# Changing a minibinder against the ribonuclease P protein component

The binder covers a mostly helical surface of the ribonuclease P protein component from Hyphomicrobiales, where nonpolar side chains lie among many arginines. Each arginine offers both a charged tip for polar bonds and a long stem to pack against. The binder is a 72-residue minibinder.

Target sequence: MPKIADGLDVMRRRADFVAATRDAVKIGGPLVGLQMRDRSDPAAPPRVGFTVTKRVGGAVERNRMKRRLRVAARLAIAPSARPGCDYVLVARRAVLDAEFARIVRDVGDALRRAHGRADRGPSDRASAAPPPPA

Starting binder: SEKEREVARLHRRARKLLDPDRGDEGIERMQRLLRRAARLEGISLAESVSRFAILAEAEAEAEAEEEEEEEQ

Predicted complex (target, then binder):
Amino acid sequence: MPKIADGLDVMRRRADFVAATRDAVKIGGPLVGLQMRDRSDPAAPPRVGFTVTKRVGGAVERNRMKRRLRVAARLAIAPSARPGCDYVLVARRAVLDAEFARIVRDVGDALRRAHGRADRGPSDRASAAPPPPA
Amino acid sequence: SEKEREVARLHRRARKLLDPDRGDEGIERMQRLLRRAARLEGISLAESVSRFAILAEAEAEAEAEEEEEEEQ
Repeated sequence: MPKIADGLDVMRRRADFVAATRDAVKIGGPLVGLQMRDRSDPAAPPRVGFTVTKRVGGAVERNRMKRRLRVAARLAIAPSARPGCDYVLVARRAVLDAEFARIVRDVGDALRRAHGRADRGPSDRASAAPPPPA
Repeated sequence: SEKEREVARLHRRARKLLDPDRGDEGIERMQRLLRRAARLEGISLAESVSRFAILAEAEAEAEAEEEEEEEQ
């Protein structure tokens, strides 16, 4: 079972990533972007996905970034992830060599901001300006 | 307080395990330490992880500054 932690599944389907890009709360952070999509399915487990594009590094570098983000998600997303929600972490190159504690903090900060924005309602989400850089 | 000292000890131990290349068992141990810290502080695990990550980052920055001073 490709799980990050008990009760947190891994996103694998391209269609799910496309949906998260199209219909999501989006938070920009210094190390990661976070896309949060509520599927409105409270019976479904939360899921996490990772986007590490060729623009940010070669294959070995991208694999390292993905490994670091998988552990960060286990620590910072799994304890607060909500049923029926998808969380996509979009890596910036700095994830490659940043202090790992900072990666964990930035992922957690992005999650808190995404949940805060989602809780204010869809109209706030649709009209919100992009968050400033950290 | 005794609770604050114990939380500090738990955080020091957890920081030694904060390594993305460590296996699942090491990460599980770190999470158990943070759950214990959460109970002592009366907070959720999510908040415990947040407090821990902030402190671990601050300690890493302080260590880097000390190394610079020693090299001069």

All structures and binding outcomes here are computed, not measured.

In the starting model, binder loop residues L18 and P20 meet the target around F100. The binder's second helix brings I27, E28, M30 and Q31 to target V71, R74 and L75. Its third helix runs past target L75, P79 and residues from E99 to R112. The starting design serves as the current lead until a candidate improves on it.

## Candidate 1: L18N

The L18N variant is predicted to bind far worse than the current lead. Binder L18 rests against target F100 and A101, whereas the asparagine variant cannot be placed on the target with confidence. Putting a short polar group in place of a nonpolar contact is a plausible cause. L18 stays.

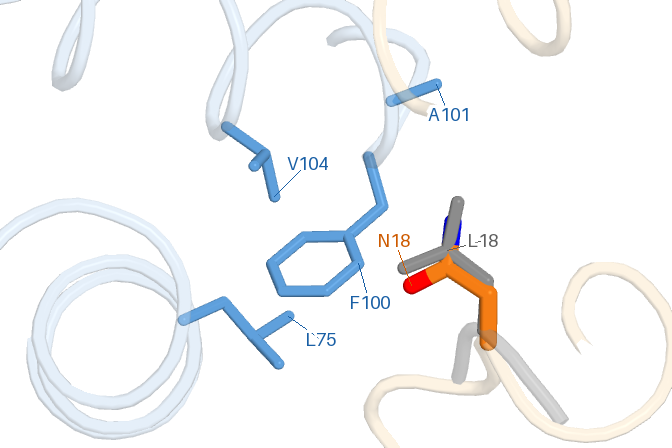
L18N is laid onto the earlier design's pose near target L75, F100, A101 and V104, with the old side chain gray, the new one orange and target residues blue. Here and below, any dashes link polar atoms that lie close in one sampled model; the text follows the consensus of the predictions, so the two can differ.

## Candidate 2: L18Q+E57Q

Computationally, the binder carrying L18Q+E57Q binds better than the current lead and replaces it. In the binder loop, Q18 keeps the contact with target F100 and hydrogen-bonds to E99 and the backbone of A101. On the third helix, Q57 still touches target R102, leaves A101, and trades the salt bridge to R105 for a hydrogen bond.

Elsewhere, binder Q31 gains contact with target R74, and binder S50 loses its hydrogen bond to target R112. This candidate alone cannot show which change deserves the credit.

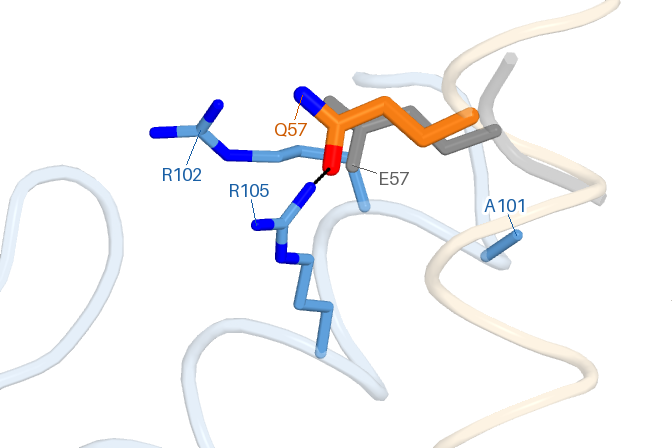
E57Q is shown with target A101, R102 and R105.

## Candidate 3: S50R

The predicted consequence of S50R is stronger binding, and the change is carried forward. On the binder's third helix, S50 only grazes target R112, while R50 lies against it. This brings like charges close together, so the added packing may outweigh some repulsion.

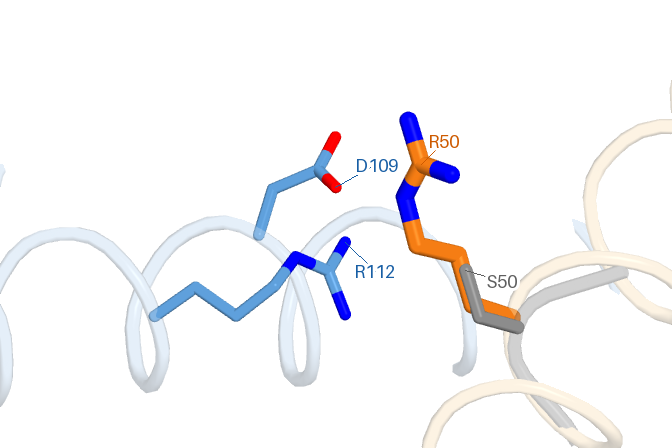
S50R is shown with target D109 and R112.

## Candidate 4: Q18N

When introduced into the current lead, Q18N greatly impairs modelled binding. The binder loop still touches target F100 but loses the hydrogen bonds to E99 and the A101 backbone. Asparagine carries the same amide on a chain one carbon shorter, probably too short to reach those partners. Q18 stays.

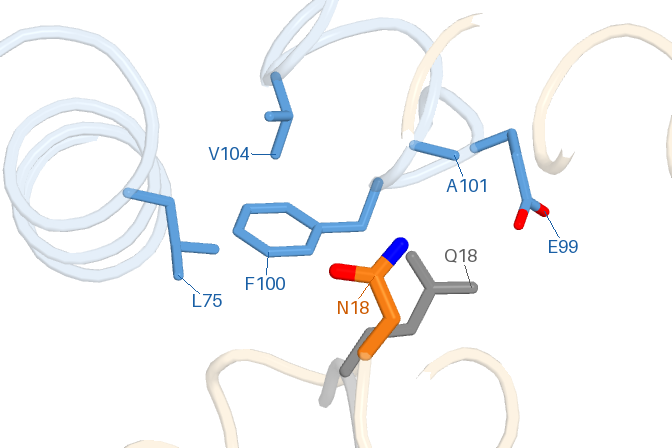
Q18N is shown with target L75, E99, F100, A101 and V104.

## Candidate 5: Q31E

Q31E is predicted to be strongly affinity-reducing and is dropped. On the binder's second helix, Q31 hydrogen-bonds to target R74 and lies against R74 and L75. E31 forms a salt bridge with R74 but gives up that packing. The charge pair apparently does not make up for the fit of the neutral amide.

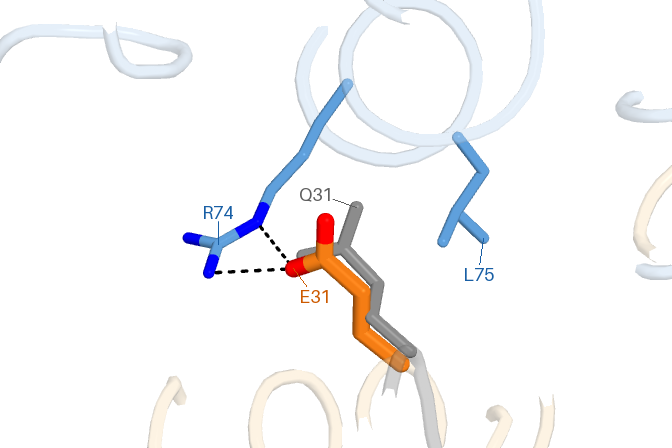
Q31E is shown with target R74 and L75.

## Candidate 6: I27L

With I27L, the binder is expected to bind far worse, so I27 stays. This second-helix isoleucine sits against target V71 and R74, and the leucine variant yields no reliable bound arrangement. The two side chains match in size but branch at different carbons, which suggests that shape matters here.

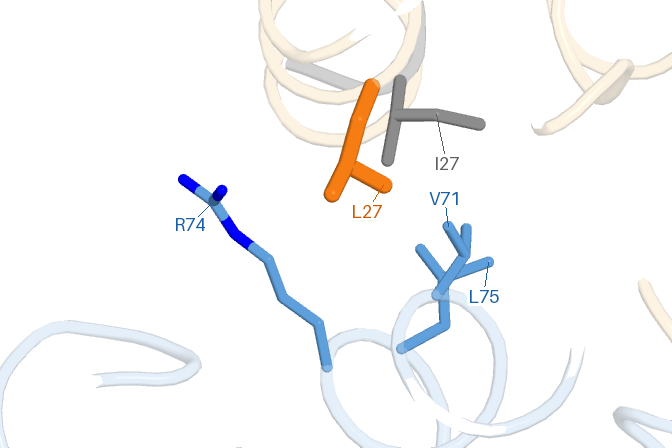
I27L is shown with target V71, R74 and L75.

## Candidate 7: I54E

In the computation, the binder carrying I54E binds less well than the current lead and is set aside. Both side chains lean on target R105 from the binder's third helix, and the glutamate makes no salt bridge. The contacts do not explain the loss, though isoleucine may better suit the arginine's nonpolar stem.

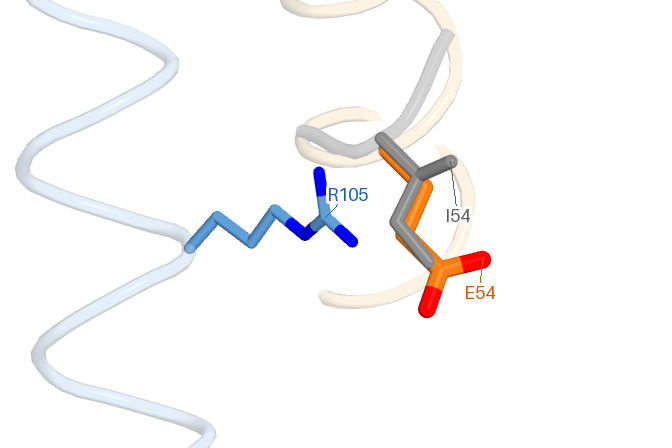
I54E is shown with target R105.

## Candidate 8: E28D

The modelled consequence of E28D is strengthened binding, and this candidate becomes the current lead. Either acid forms a salt bridge from the binder's second helix to target R74, and binder Q31 now stops packing against that arginine. The gain is not evident from these contacts. One possibility is that the shorter aspartate gives up less freedom on pairing.

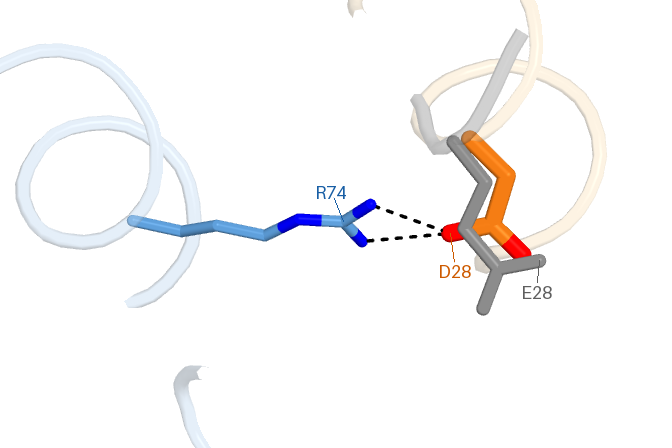
E28D is shown with target R74.

## Candidate 9: Q18N

Introduced into the lead that now carries D28, Q18N again severely impairs predicted binding. Binder N18 keeps target F100 but loses the hydrogen bonds to E99 and the A101 backbone. Binder D24 gains a salt bridge to target R74, and binder Q31 bonds to that arginine's backbone, but these evidently do not compensate. Q18 stays.

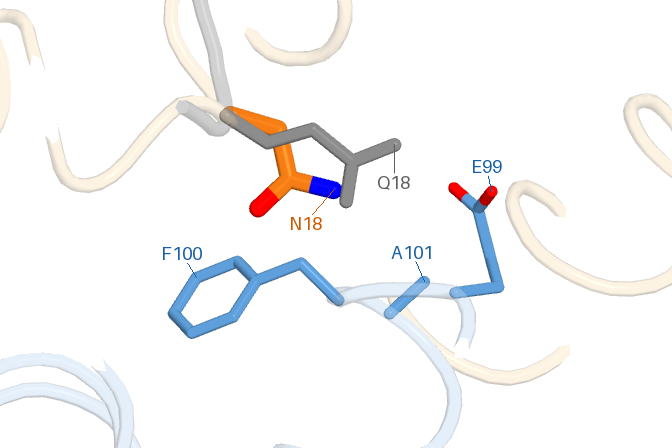
Q18N is shown with target E99, F100 and A101.

## Candidate 10: D28W

D28W is computed to be sharply affinity-reducing and is not kept. The tryptophan on the binder's second helix rests against target R74 but cannot form the salt bridge. Since both acids make that bridge, negative charge seems more useful here than a large contact surface.

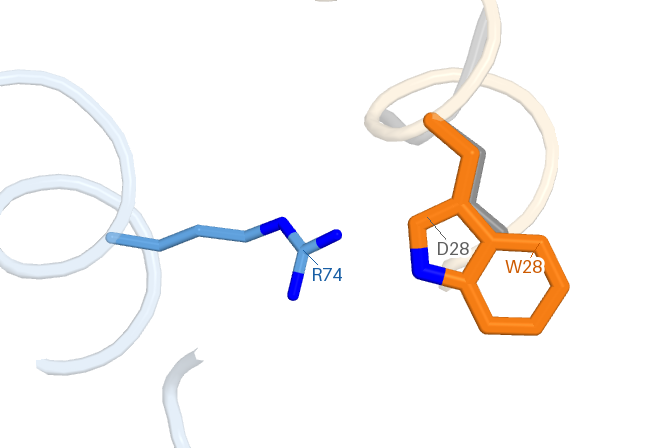
D28W is shown with target R74.

## Candidate 11: H11F

The H11F variant is predicted to bind about as well as the current lead, which stays unchanged. Position 11 is on the binder's first helix, and neither side chain makes lasting contact with the target. That probably explains the indifference.

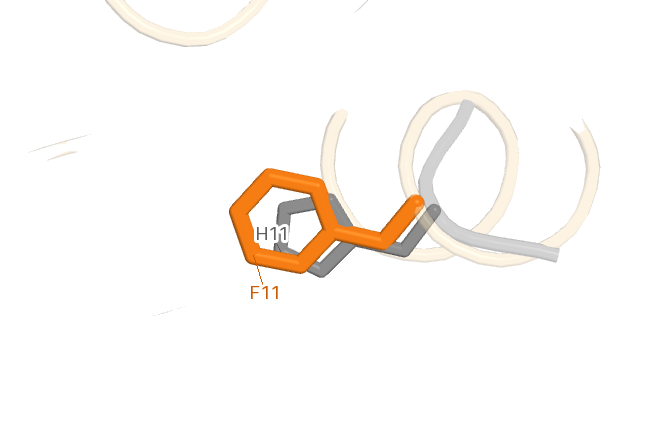
H11F is shown with no target residue close enough to draw.

## Candidate 12: I27L+Q31E

Computationally, the binder carrying I27L+Q31E compares very unfavorably with the current lead. On the second helix, L27 keeps target V71 but loses R74. Binder E31 touches target R74 and L75, with a salt bridge replacing the hydrogen bond to R74.

The wider interface also shifts. Binder M30 moves from target L75 to F100, binder A46 replaces L45 against target P79, binder F52 meets target A101, and binder R50 stops packing against target R112. Each change was already costly alone in an earlier lead, and neither is kept.

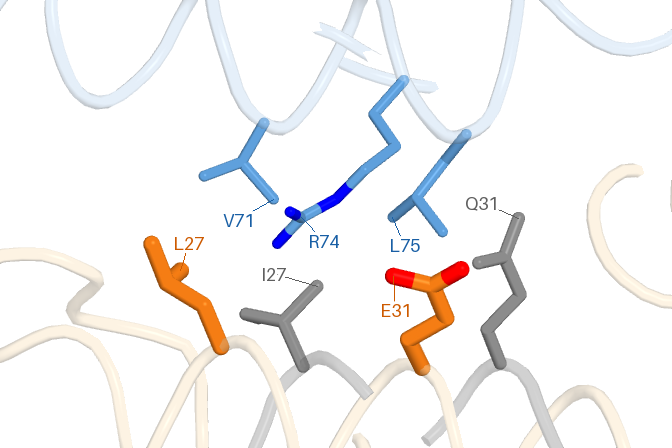
I27L+Q31E is shown with target V71, R74 and L75.

## Candidate 13: Q57E

The predicted consequence of Q57E is roughly preserved binding, and the current lead keeps Q57. Restoring glutamate to the binder's third helix maintains contact with target R102 and turns the hydrogen bond to R105 back into a salt bridge. Either pairing seems adequate. This points to L18Q as the likely source of the gain in candidate 2, although the lead has changed since then.

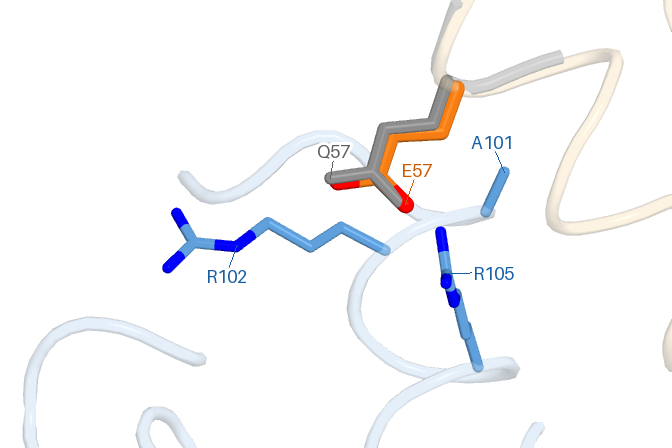
Q57E is shown with target A101, R102 and R105.

## Candidate 14: I27L

When introduced alone into the lead carrying D28, I27L greatly impairs computed binding. Binder I27 fits against target V71 and R74, while the leucine variant again has no dependable placement. The preference for isoleucine thus holds with either acid at binder position 28, and I27 stays.

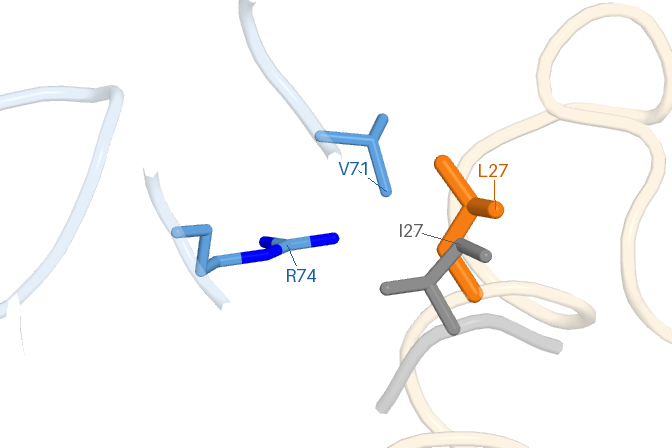
I27L is shown with target V71 and R74.

## Candidate 15: I27L+E68A

I27L+E68A is modelled as strongly affinity-reducing and is dropped. This time binder L27 touches target V71, R74 and L75, and binder Q31 bonds to the R74 backbone, but binder Q18 loses its bond to the backbone of target A101. Binder position 68, on the third helix, has no persistent target contact before or after. Given its results alone, I27L is the likelier cause.

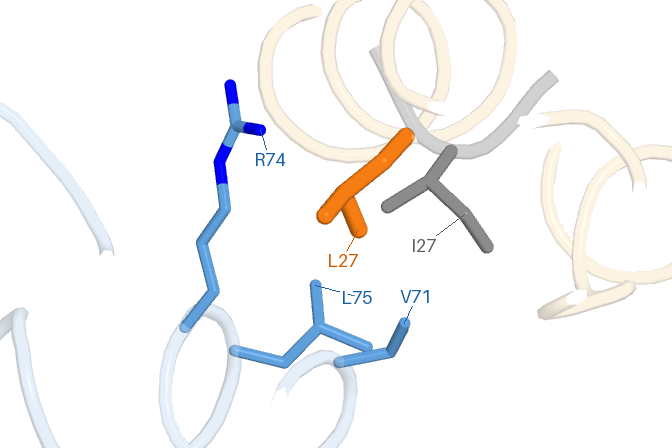
I27L is shown with target V71, R74 and L75.

## Candidate 16: V49Y

With V49Y, the binder is expected to bind far worse, so V49 stays. The third-helix valine sits against target L75, whereas tyrosine meets V104. Binder F52 and A53 gain contact with target A101, but binder M30, L45 and R50 lose their packing against target L75, P79 and R112, respectively. The ring probably needs more room than the site offers and shifts the binder.

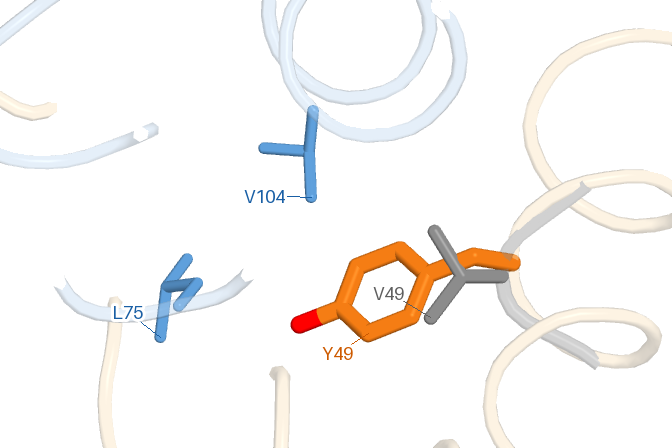
V49Y is shown with target L75 and V104, with the old binder laid onto the new pose.

## Candidate 17: R50V

In the computation, the binder carrying R50V binds much less well than the current lead, which keeps R50. Valine on the third helix still touches target R112 and removes the close pairing of like charges, so the contacts offer no clear explanation. Both serine and valine trail arginine, suggesting that its length or its broad charged tip matters.

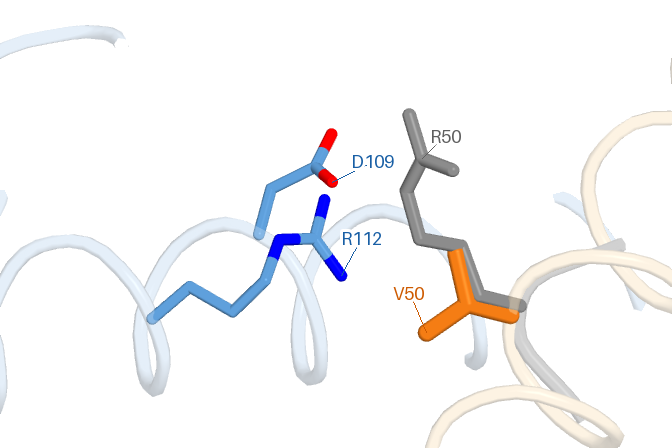
R50V is shown with target D109 and R112.

## Candidate 18: Q31Y

The predicted consequence of Q31Y is greatly weakened binding, and Q31 stays. Tyrosine on the binder's second helix keeps contact with target L75 but loses the hydrogen bond to R74. Together with Q31E, this suggests that the site suits a slim, neutral side chain able both to pack and to hydrogen-bond.

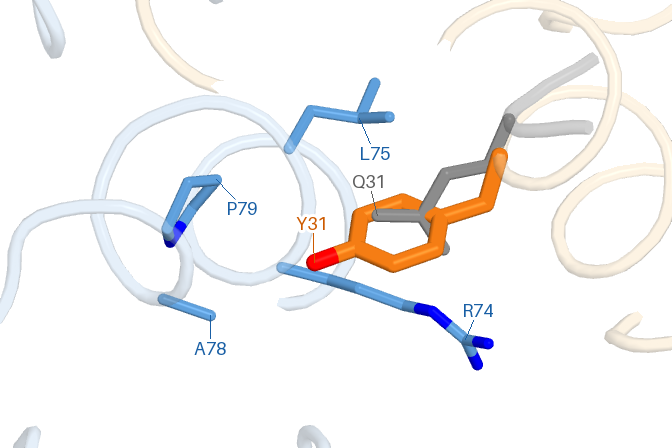
Q31Y is shown with target R74, L75, A78 and P79.

## The resulting design: L18Q+E28D+S50R+E57Q

The best design overall is candidate 8. It is predicted to bind far better than the starting binder, and its interface is modelled with confidence.

Final binder: SEKEREVARLHRRARKLQDPDRGDEGIDRMQRLLRRAARLEGISLAESVRRFAILAQAEAEAEAEEEEEEEQ

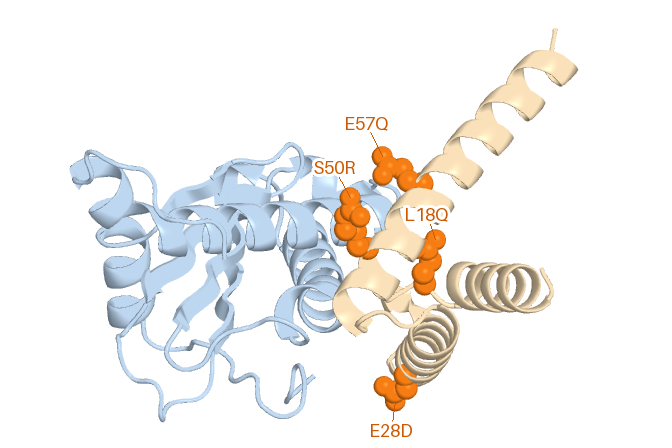
The whole final complex shows the target in pale blue, the binder in pale orange and the side chains that differ from the start as orange spheres.

## What this target wants from a binder

Around target V71, R74 and L75, the predictions favor a closely fitted second helix: isoleucine at binder position 27, an acid at 28, preferably aspartate, and glutamine at 31. Valine at binder position 49 adds a compact contact with target L75. At target E99, F100 and A101, they favor glutamine at binder position 18, which appears long enough to combine packing with hydrogen bonds.

Along the binder's third helix, the predictions favor arginine at 50 beside target R112, despite the shared charge, and isoleucine over glutamate at 54 beside target R105. Binder position 57 accepts glutamine or glutamate. Binder P20, M30, L45, A53 and A60 supply further packing in the final model, and binder D21 forms salt bridges with target R64 and R67, but their preferences are untested.

The predictions argue against asparagine at binder position 18, leucine at 27, valine at 50, and the large aromatics tried at 28, 31 and 49. They also caution against adding acids simply because the target is rich in arginine, since glutamate at 31 or 54 lowers predicted binding. On this surface, side-chain reach and shape appear to matter at least as much as opposite charge.